The target, a YwqK family antitoxin from Corallococcus, had this sequence: MQRVQFDDLMVGDDQLMFWGDRPFSGVAFELFPNGRLAIETGYAEGLMEGGSRTWSELGVVVEEVQHWGGVRHGPSRSWDEEGRLRVEAVYEYGILVAEQRWSESGEKEGGWRMGPDDKLFRMLELNRARFGGRAPPV

The starting design was a 63-residue minibinder: MKTVEEKFKELLKKAEKELKEEEALIMIKIYKKEVKEAAGKRSKMRRLYLEFIRFLRLNYKGF

In silico complex, binder last:
Amino acid sequence: MQRVQFDDLMVGDDQLMFWGDRPFSGVAFELFPNGRLAIETGYAEGLMEGGSRTWSELGVVVEEVQHWGGVRHGPSRSWDEEGRLRVEAVYEYGILVAEQRWSESGEKEGGWRMGPDDKLFRMLELNRARFGGRAPPV
Amino acid sequence: MKTVEEKFKELLKKAEKELKEEEALIMIKIYKKEVKEAAGKRSKMRRLYLEFIRFLRLNYKGF
């Protein structure tokens, strides 16, 4: 699996990421100025695909996101630097479908779920019909 | 006050739940330019802009 620094990738005219003259497949990473790993992101054929992980400067995982087609697609989680789960979300085609937040004490702080009256609901339905046979199931 | 990065993250969060079609058309033009201007300078912001452009392309045909 090819592992490269994100800044070494080139952006093509169609906003695909290239390694040399080919769309990139592999993992791209970025470092903090102190040299610690900041983010790792999976790519397939120039588009974000699969898992992405983000760290704090102290080396603690603070976010995990799933991608398909260059956008968020699937579960997403974020934590504080003490390892407490703070947000859990689900995306489809870059659209937030559900979100749950927690306090420092572990108490649920409201929740939200996409419904028929939300502005992006119709777009979500169209994308499900259009891409449901190609994108990973959520 | 909020930084530019924080303001952009708020925009992304709003766009993930609701976005007017006219806003999307304007934003894809703006952020294509921002990707070019951010190259080699702010990798984190460049990647966020690219993700947002892909979101707009996926969800607003004709971009």
């Amino acid at each position: 699996m090819q592992r490269v620094q994100f800044d070494d990738l080139m952006v093509g005219d169609d906003q695909l990421m290239f390694w040399g003259d080919r769309p990139f497949s592999g993992v791209a990473f970025e470092l903090f100025p102190n040299g610690r790993l900041a983010i790792e992101t999976g790519y397939a054929e120039g588009l974000m695909e699969g898992g992405s992980r983000t760290w704090s400067e102290l080396g603690v995982v603070v976010e995990e996101v799933q991608h398909w087609g260059g956008v968020r697609h699937g579960p997403s989680r974020s934590w504080d630097e003490e390892g407490r789960l703070r947000v859990e979300a689900v995306y489809e085609y870059g659209i937030l479908v559900a979100e749950q937040r927690w306090s420092e004490s572990g108490e649920k702080e409201g929740g939200w779920r996409m419904g028929p009256d939300d502005k992006l609901f119709r777009m979500l339905e169209l994308n499900r019909a259009r891409f449901g046979g190609r994108a990973p199931p959520v | 006050m909020k930084t530019v990065e924080e303001k952009f993250k708020e925009l992304l969060k709003k766009a993930e739940k609701e976005l007017k079609e006219e806003e999307a058309l304007i934003m894809i033009k703006i952020y294509k330019k921002e990707v070019k201007e951010a190259a080699g300078k702010r990798s984190k912001m460049r990647r966020l802009y690219l993700e947002f452009i892909r979101f707009l392309r996926l969800n607003y045909k004709g971009f």

The site on the target combined acidic residues (D7, D14, E30, E63), hydrophobic ones (F6, I39, M48, V71, L120, M123, F131) and basic ones (R72, K119). The binder initially faced it mostly with its third helix. All the structures and binding outcomes here came from computation, not measurement. Each step mutated the parent sequence, meaning the best design up to that point.

## Step 1: L19V

L19V gave a predicted loss. Neither leucine nor valine kept contact with the target from this binder loop, so the interface offered no explanation.

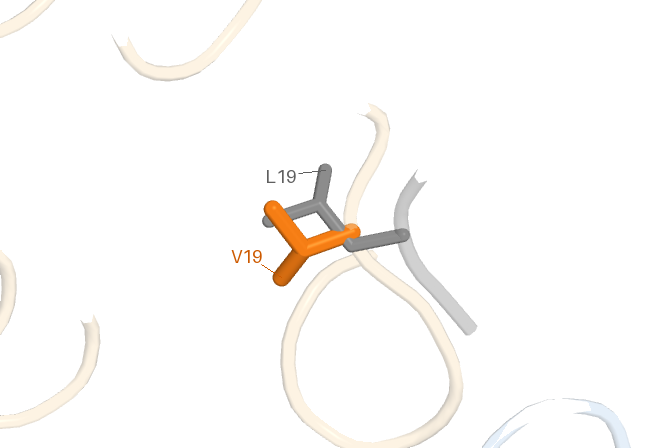
L19V, with the old side chain in gray and the new in orange; target residues, otherwise blue, are too distant to be drawn. Dashes in these pictures mark polar contacts in a single prediction; only those that persist from model to model count as bonds in the text.

## Step 2: L48I

L48I, in helix 3, left the prediction about level and was not kept. Neither side chain steadily touched the target, though the backbone of binder L58 gained a hydrogen bond to target R130.

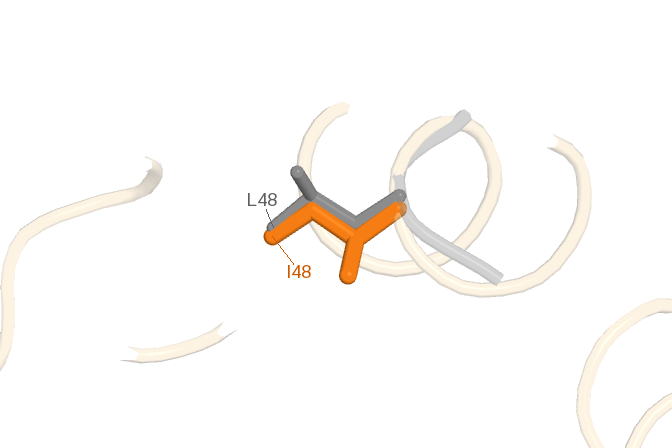
L48I, with no target residue near enough to draw.

## Step 3: K13A

In helix 1, K13A brought a predicted loss. Neither residue had a lasting partner on the target, which left the cause unclear.

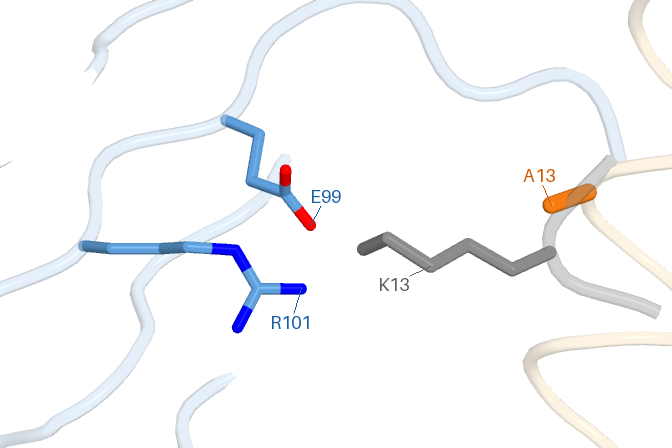
K13A, with target E99 and R101.

## Step 4: F55H

F55H made little predicted difference, so the parent sequence stood. The phenylalanine in helix 3 had rested against target G94 and I95. Histidine gave up I95 but stayed against G94 and hydrogen-bonded to its backbone, while binder E51 gained a hydrogen bond to target H67. Polar contacts may have offset the lost packing.

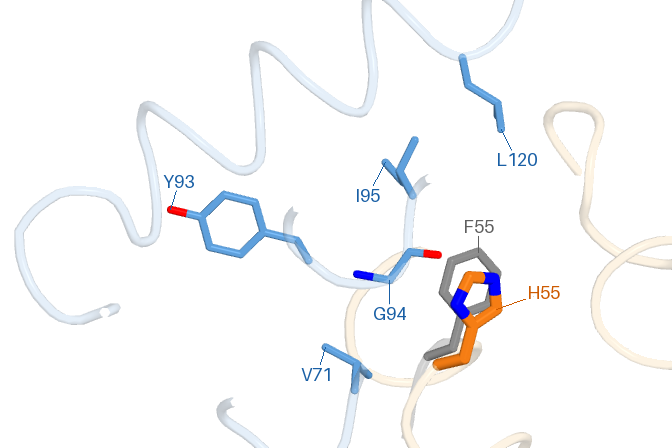
F55H among target V71, Y93, G94, I95 and L120.

## Step 5: L50Y

A predicted loss followed L50Y. Tyrosine retained this helix 3 leucine's contacts with target V11, Q15 and M17 and added F6, and a salt bridge appeared between binder E16 and target R72. The extra contacts did not pay off, perhaps because a larger, more polar side chain fitted this mostly hydrophobic patch less comfortably.

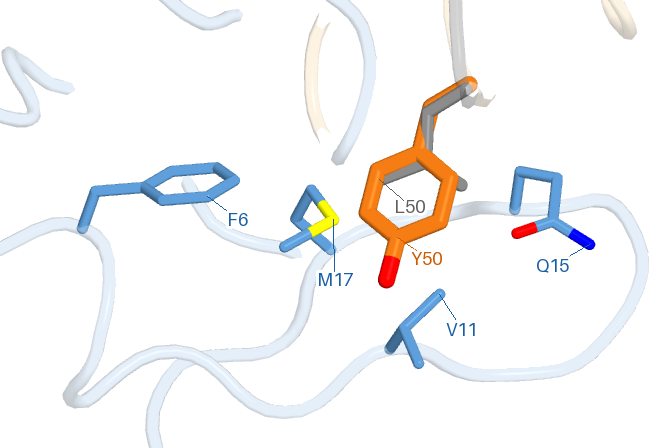
L50Y beside target F6, V11, Q15 and M17.

## Step 6: K32R

K32R, in helix 2, came out as a predicted loss. Lysine had leaned on target Q15, whereas arginine found no stable contact. Keeping the charge was apparently not enough to keep the fit.

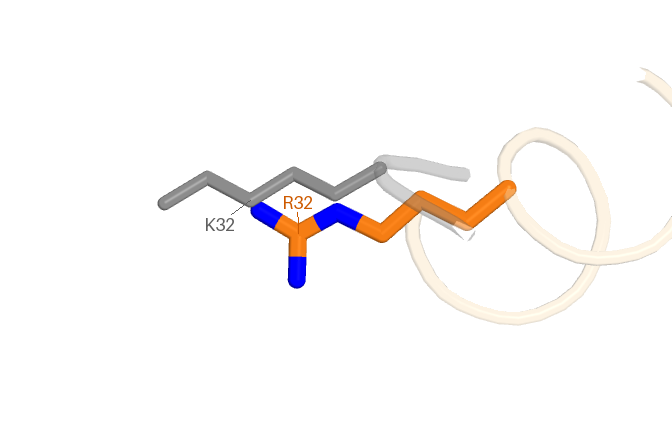
K32R, with the old binder superimposed on the new pose and no target residue within drawing range.

## Step 7: L50S, E51P and N59D

Together, L50S, E51P and N59D caused a large predicted loss. These helix 3 positions had reached across the site: L50 to the target patch around V11, E51 to target M48 and R72, and N59 to target Y93, M123 and N127. The variant could not be placed reliably, so its contacts were unknown. Proline may have disrupted the helix, but no single mutation could be blamed.

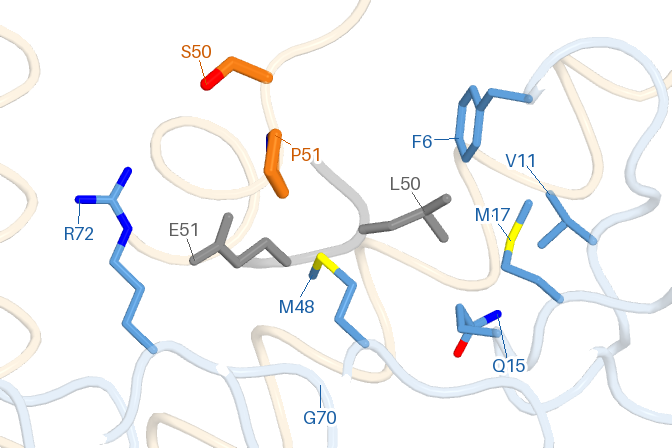
L50S and E51P laid onto the earlier pose, with target residues including V11, M17, M48 and R72.

## Step 8: K13R

The prediction for K13R was a loss. This helix 1 position again lacked steady contacts, but elsewhere binder L58 lost its packing against target Y93, and binder Y60 against target M123. Since alanine and arginine both fell short of lysine, charge alone seemed an unlikely explanation.

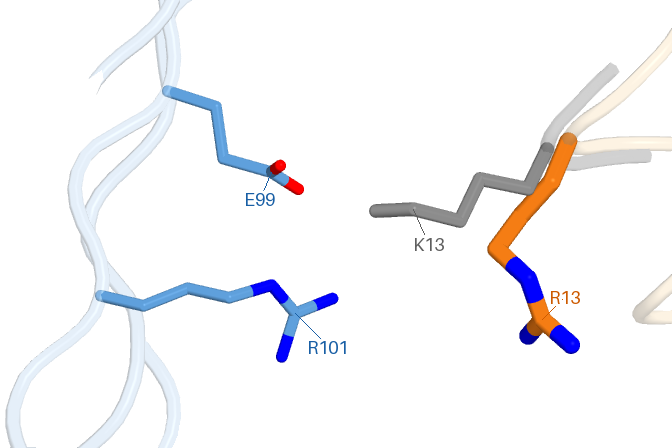
K13R, with target E99 and R101.

## Step 9: A15Y

A15Y produced a predicted loss. The helix 1 alanine had only grazed target L120, and with tyrosine the binding arrangement became uncertain. There may have been too little room for the ring.

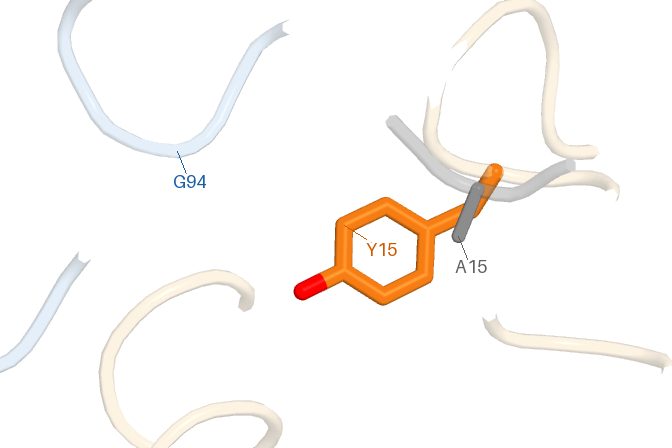
A15Y near target G94.

## Step 10: K32E, E51D and L58F

Combining K32E, E51D and L58F led to a predicted loss. Binder E32 stayed against target Q15 and added a hydrogen bond, while binder F58 added target W68 to the leucine's partners V71, Y93 and F131. The shorter D51, however, lost the salt bridge to target R72 and only brushed target M48. That may have outweighed the additions, though the mutations were not tested separately.

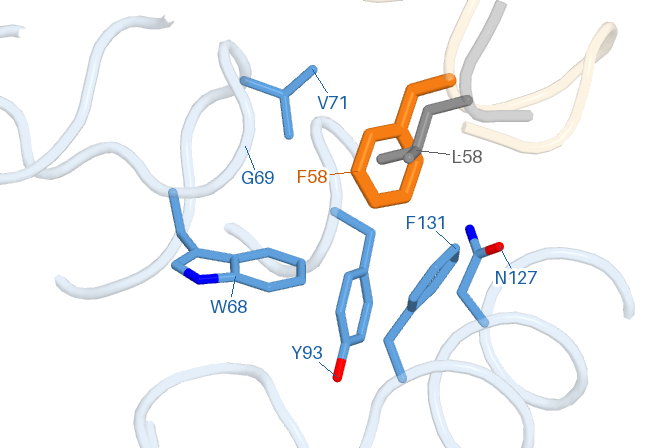
L58F among target residues including W68, V71, Y93 and F131.

## Step 11: E51K

E51K delivered a large predicted gain and became the parent sequence. Glutamate in helix 3 had touched target M48 and paired with target R72. Lysine kept M48 and both packed against and hydrogen-bonded to target H67, despite bringing its positive charge near R72.

The binder also shifted: its E22 formed a salt bridge with target K119, and its E23 met target L120. The gain may have owed more to this new engagement of helix 2 than to the local charge.

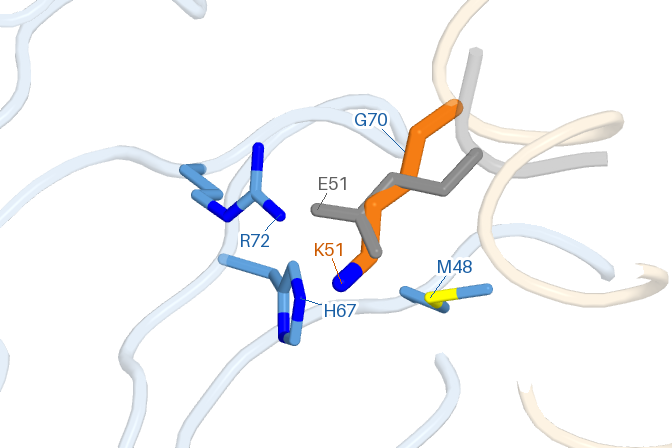
E51K with target M48, H67, G70 and R72.

## Step 12: S43H

S43H was roughly neutral in the prediction and was not adopted. In the shifted pose, this helix 3 serine had hydrogen-bonded to target E30. Histidine packed against E30 instead, apparently an even trade.

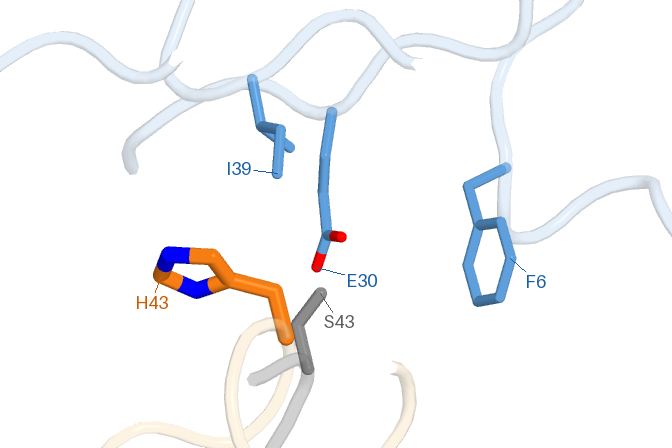
S43H beside target F6, E30 and I39.

## Step 13: E21T, S43H and K51E

E21T, S43H and K51E together yielded a predicted gain, and all three were carried forward. Binder loop position 21 had no steady contact before or after. H43 kept the serine's hydrogen bond to target E30 and laid its ring against target E30, F32, A38 and I39. The restored E51 held on to target H67 and replaced the like-charge pairing at target R72 with a salt bridge.

Binder K44 and R46 gained salt bridges to target E63 and E30 respectively, while binder R47 lost its bridge to E30. S43H alone had been neutral, and lysine had earlier beaten glutamate at 51, so the benefit seemed to depend on the combination.

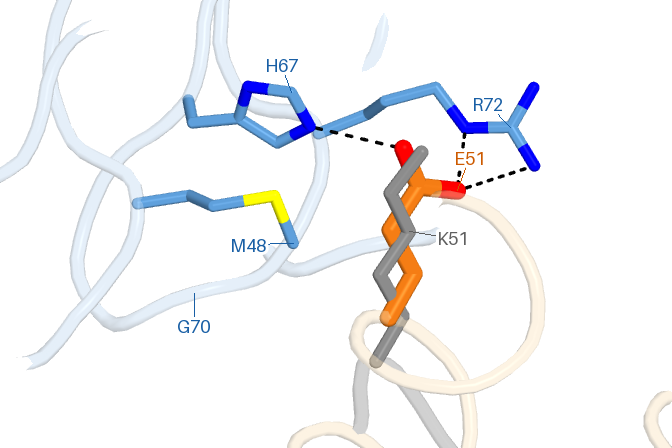
K51E with target M48, H67, G70 and R72.

## Step 14: E34M, R47K and R57I

With E34M, R47K and R57I, the prediction hardly moved, and the parent sequence stayed. The three positions lost their salt bridges to target R72, E63 and D14 respectively. M34 in helix 2 only skimmed target Y91. In helix 3, K47 kept packing only against target I39, and I57 met target Q15, as did binder I53. The contacts did not explain why losing those bridges cost so little.

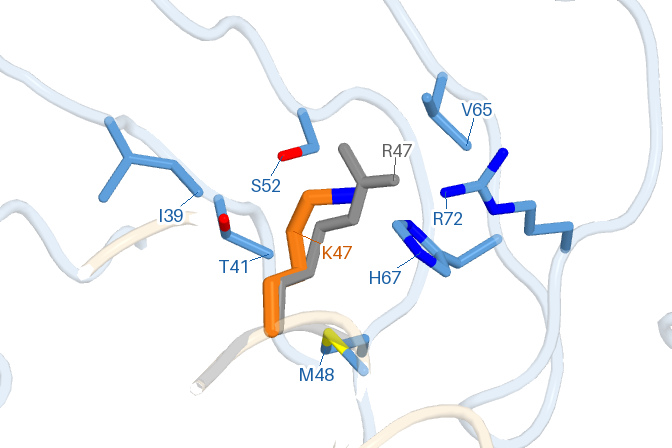
R47K among target residues including I39, M48, V65, H67 and R72.

## Step 15: R54K

R54K showed neither a predicted gain nor a loss and was set aside. Like arginine, lysine reached from helix 3 to hydrogen-bond with the target backbone at D14 and Q15 and lie against target L47 and G70. Either long, positive side chain seemed able to do this job.

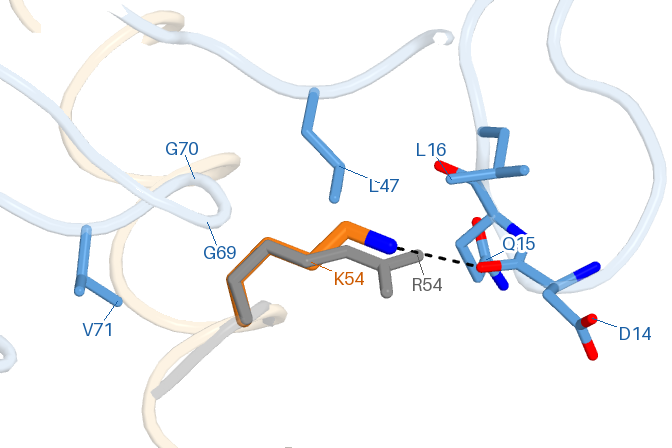
R54K with target residues including D14, Q15, L47 and G70.

## Step 16: H43R

After H43R the prediction was essentially unchanged, so histidine remained. Arginine covered the same target residues, E30, F32, A38 and I39, and made a salt bridge to E30. Binder R46 meanwhile lost its bridge to target D7, one of several rearrangements that may have cancelled out.

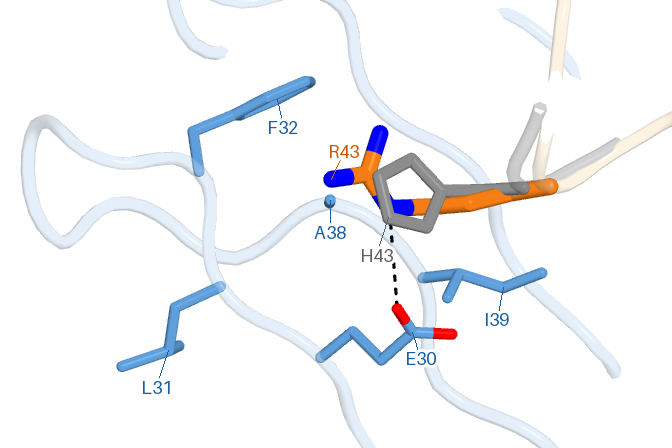
H43R beside target E30, L31, F32, A38 and I39.

## Step 17: E23D, E51H and F55Q

E23D, E51H and F55Q amounted to a predicted loss. In helix 2, the shorter D23 kept target M123 but let go of L120. In helix 3, H51 lost target H67 and exchanged the salt bridge to target R72 for hydrogen bonds, while Q55 left target M123 for G94 and the backbone of Y93. Reduced hydrophobic contact and lost charge pairing could both have contributed.

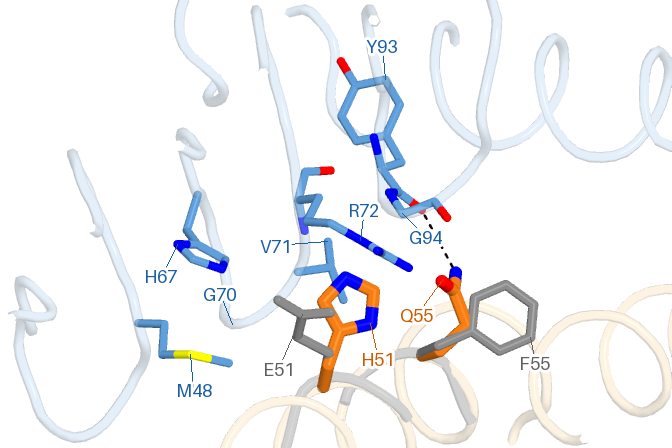
E51H and F55Q with target residues including H67, V71, R72, Y93 and G94.

## The best design and what the predictions favored

The best design came from step 13: MKTVEEKFKELLKKAEKELKTEEALIMIKIYKKEVKEAAGKRHKMRRLYLEFIRFLRLNYKGF

It represented a large predicted gain over the start and had a confidently modelled interface. Because position 51 had returned to glutamate, its only net mutations were E21T and S43H.

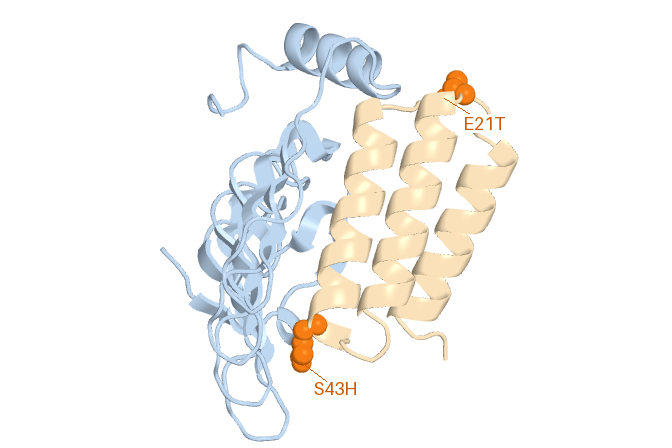
The final complex, with the target in pale blue, the binder in pale orange and side chains that differ from the start as orange spheres.

The predictions favored a binder whose third helix carried most of the interface. Position 43 took histidine or arginine, large polar side chains that covered target E30 and its hydrophobic neighbors. Binder K44, R46, R47 and R57 met the target's acidic residues, though not every salt bridge was essential. Position 54 accepted arginine or lysine for bonding to the target backbone.

Hydrophobic binder residues L50, F55 and L58 covered target F6, M123 and the V71–F131 patch respectively, and binder N59 hydrogen-bonded to target N127. Position 51 did best with a long side chain lying against target H67, its preferred charge depending on context. Helix 2 added support, with E22 pairing with target K119, and E23, I26 and M27 gathering around target L120.

The predictions disfavored tyrosine at binder positions 15 and 50, as well as the combinations that put proline, aspartate or histidine at 51. They also favored keeping binder K13, L19 and K32, where even conservative mutations brought predicted losses despite little or no direct contact with the target.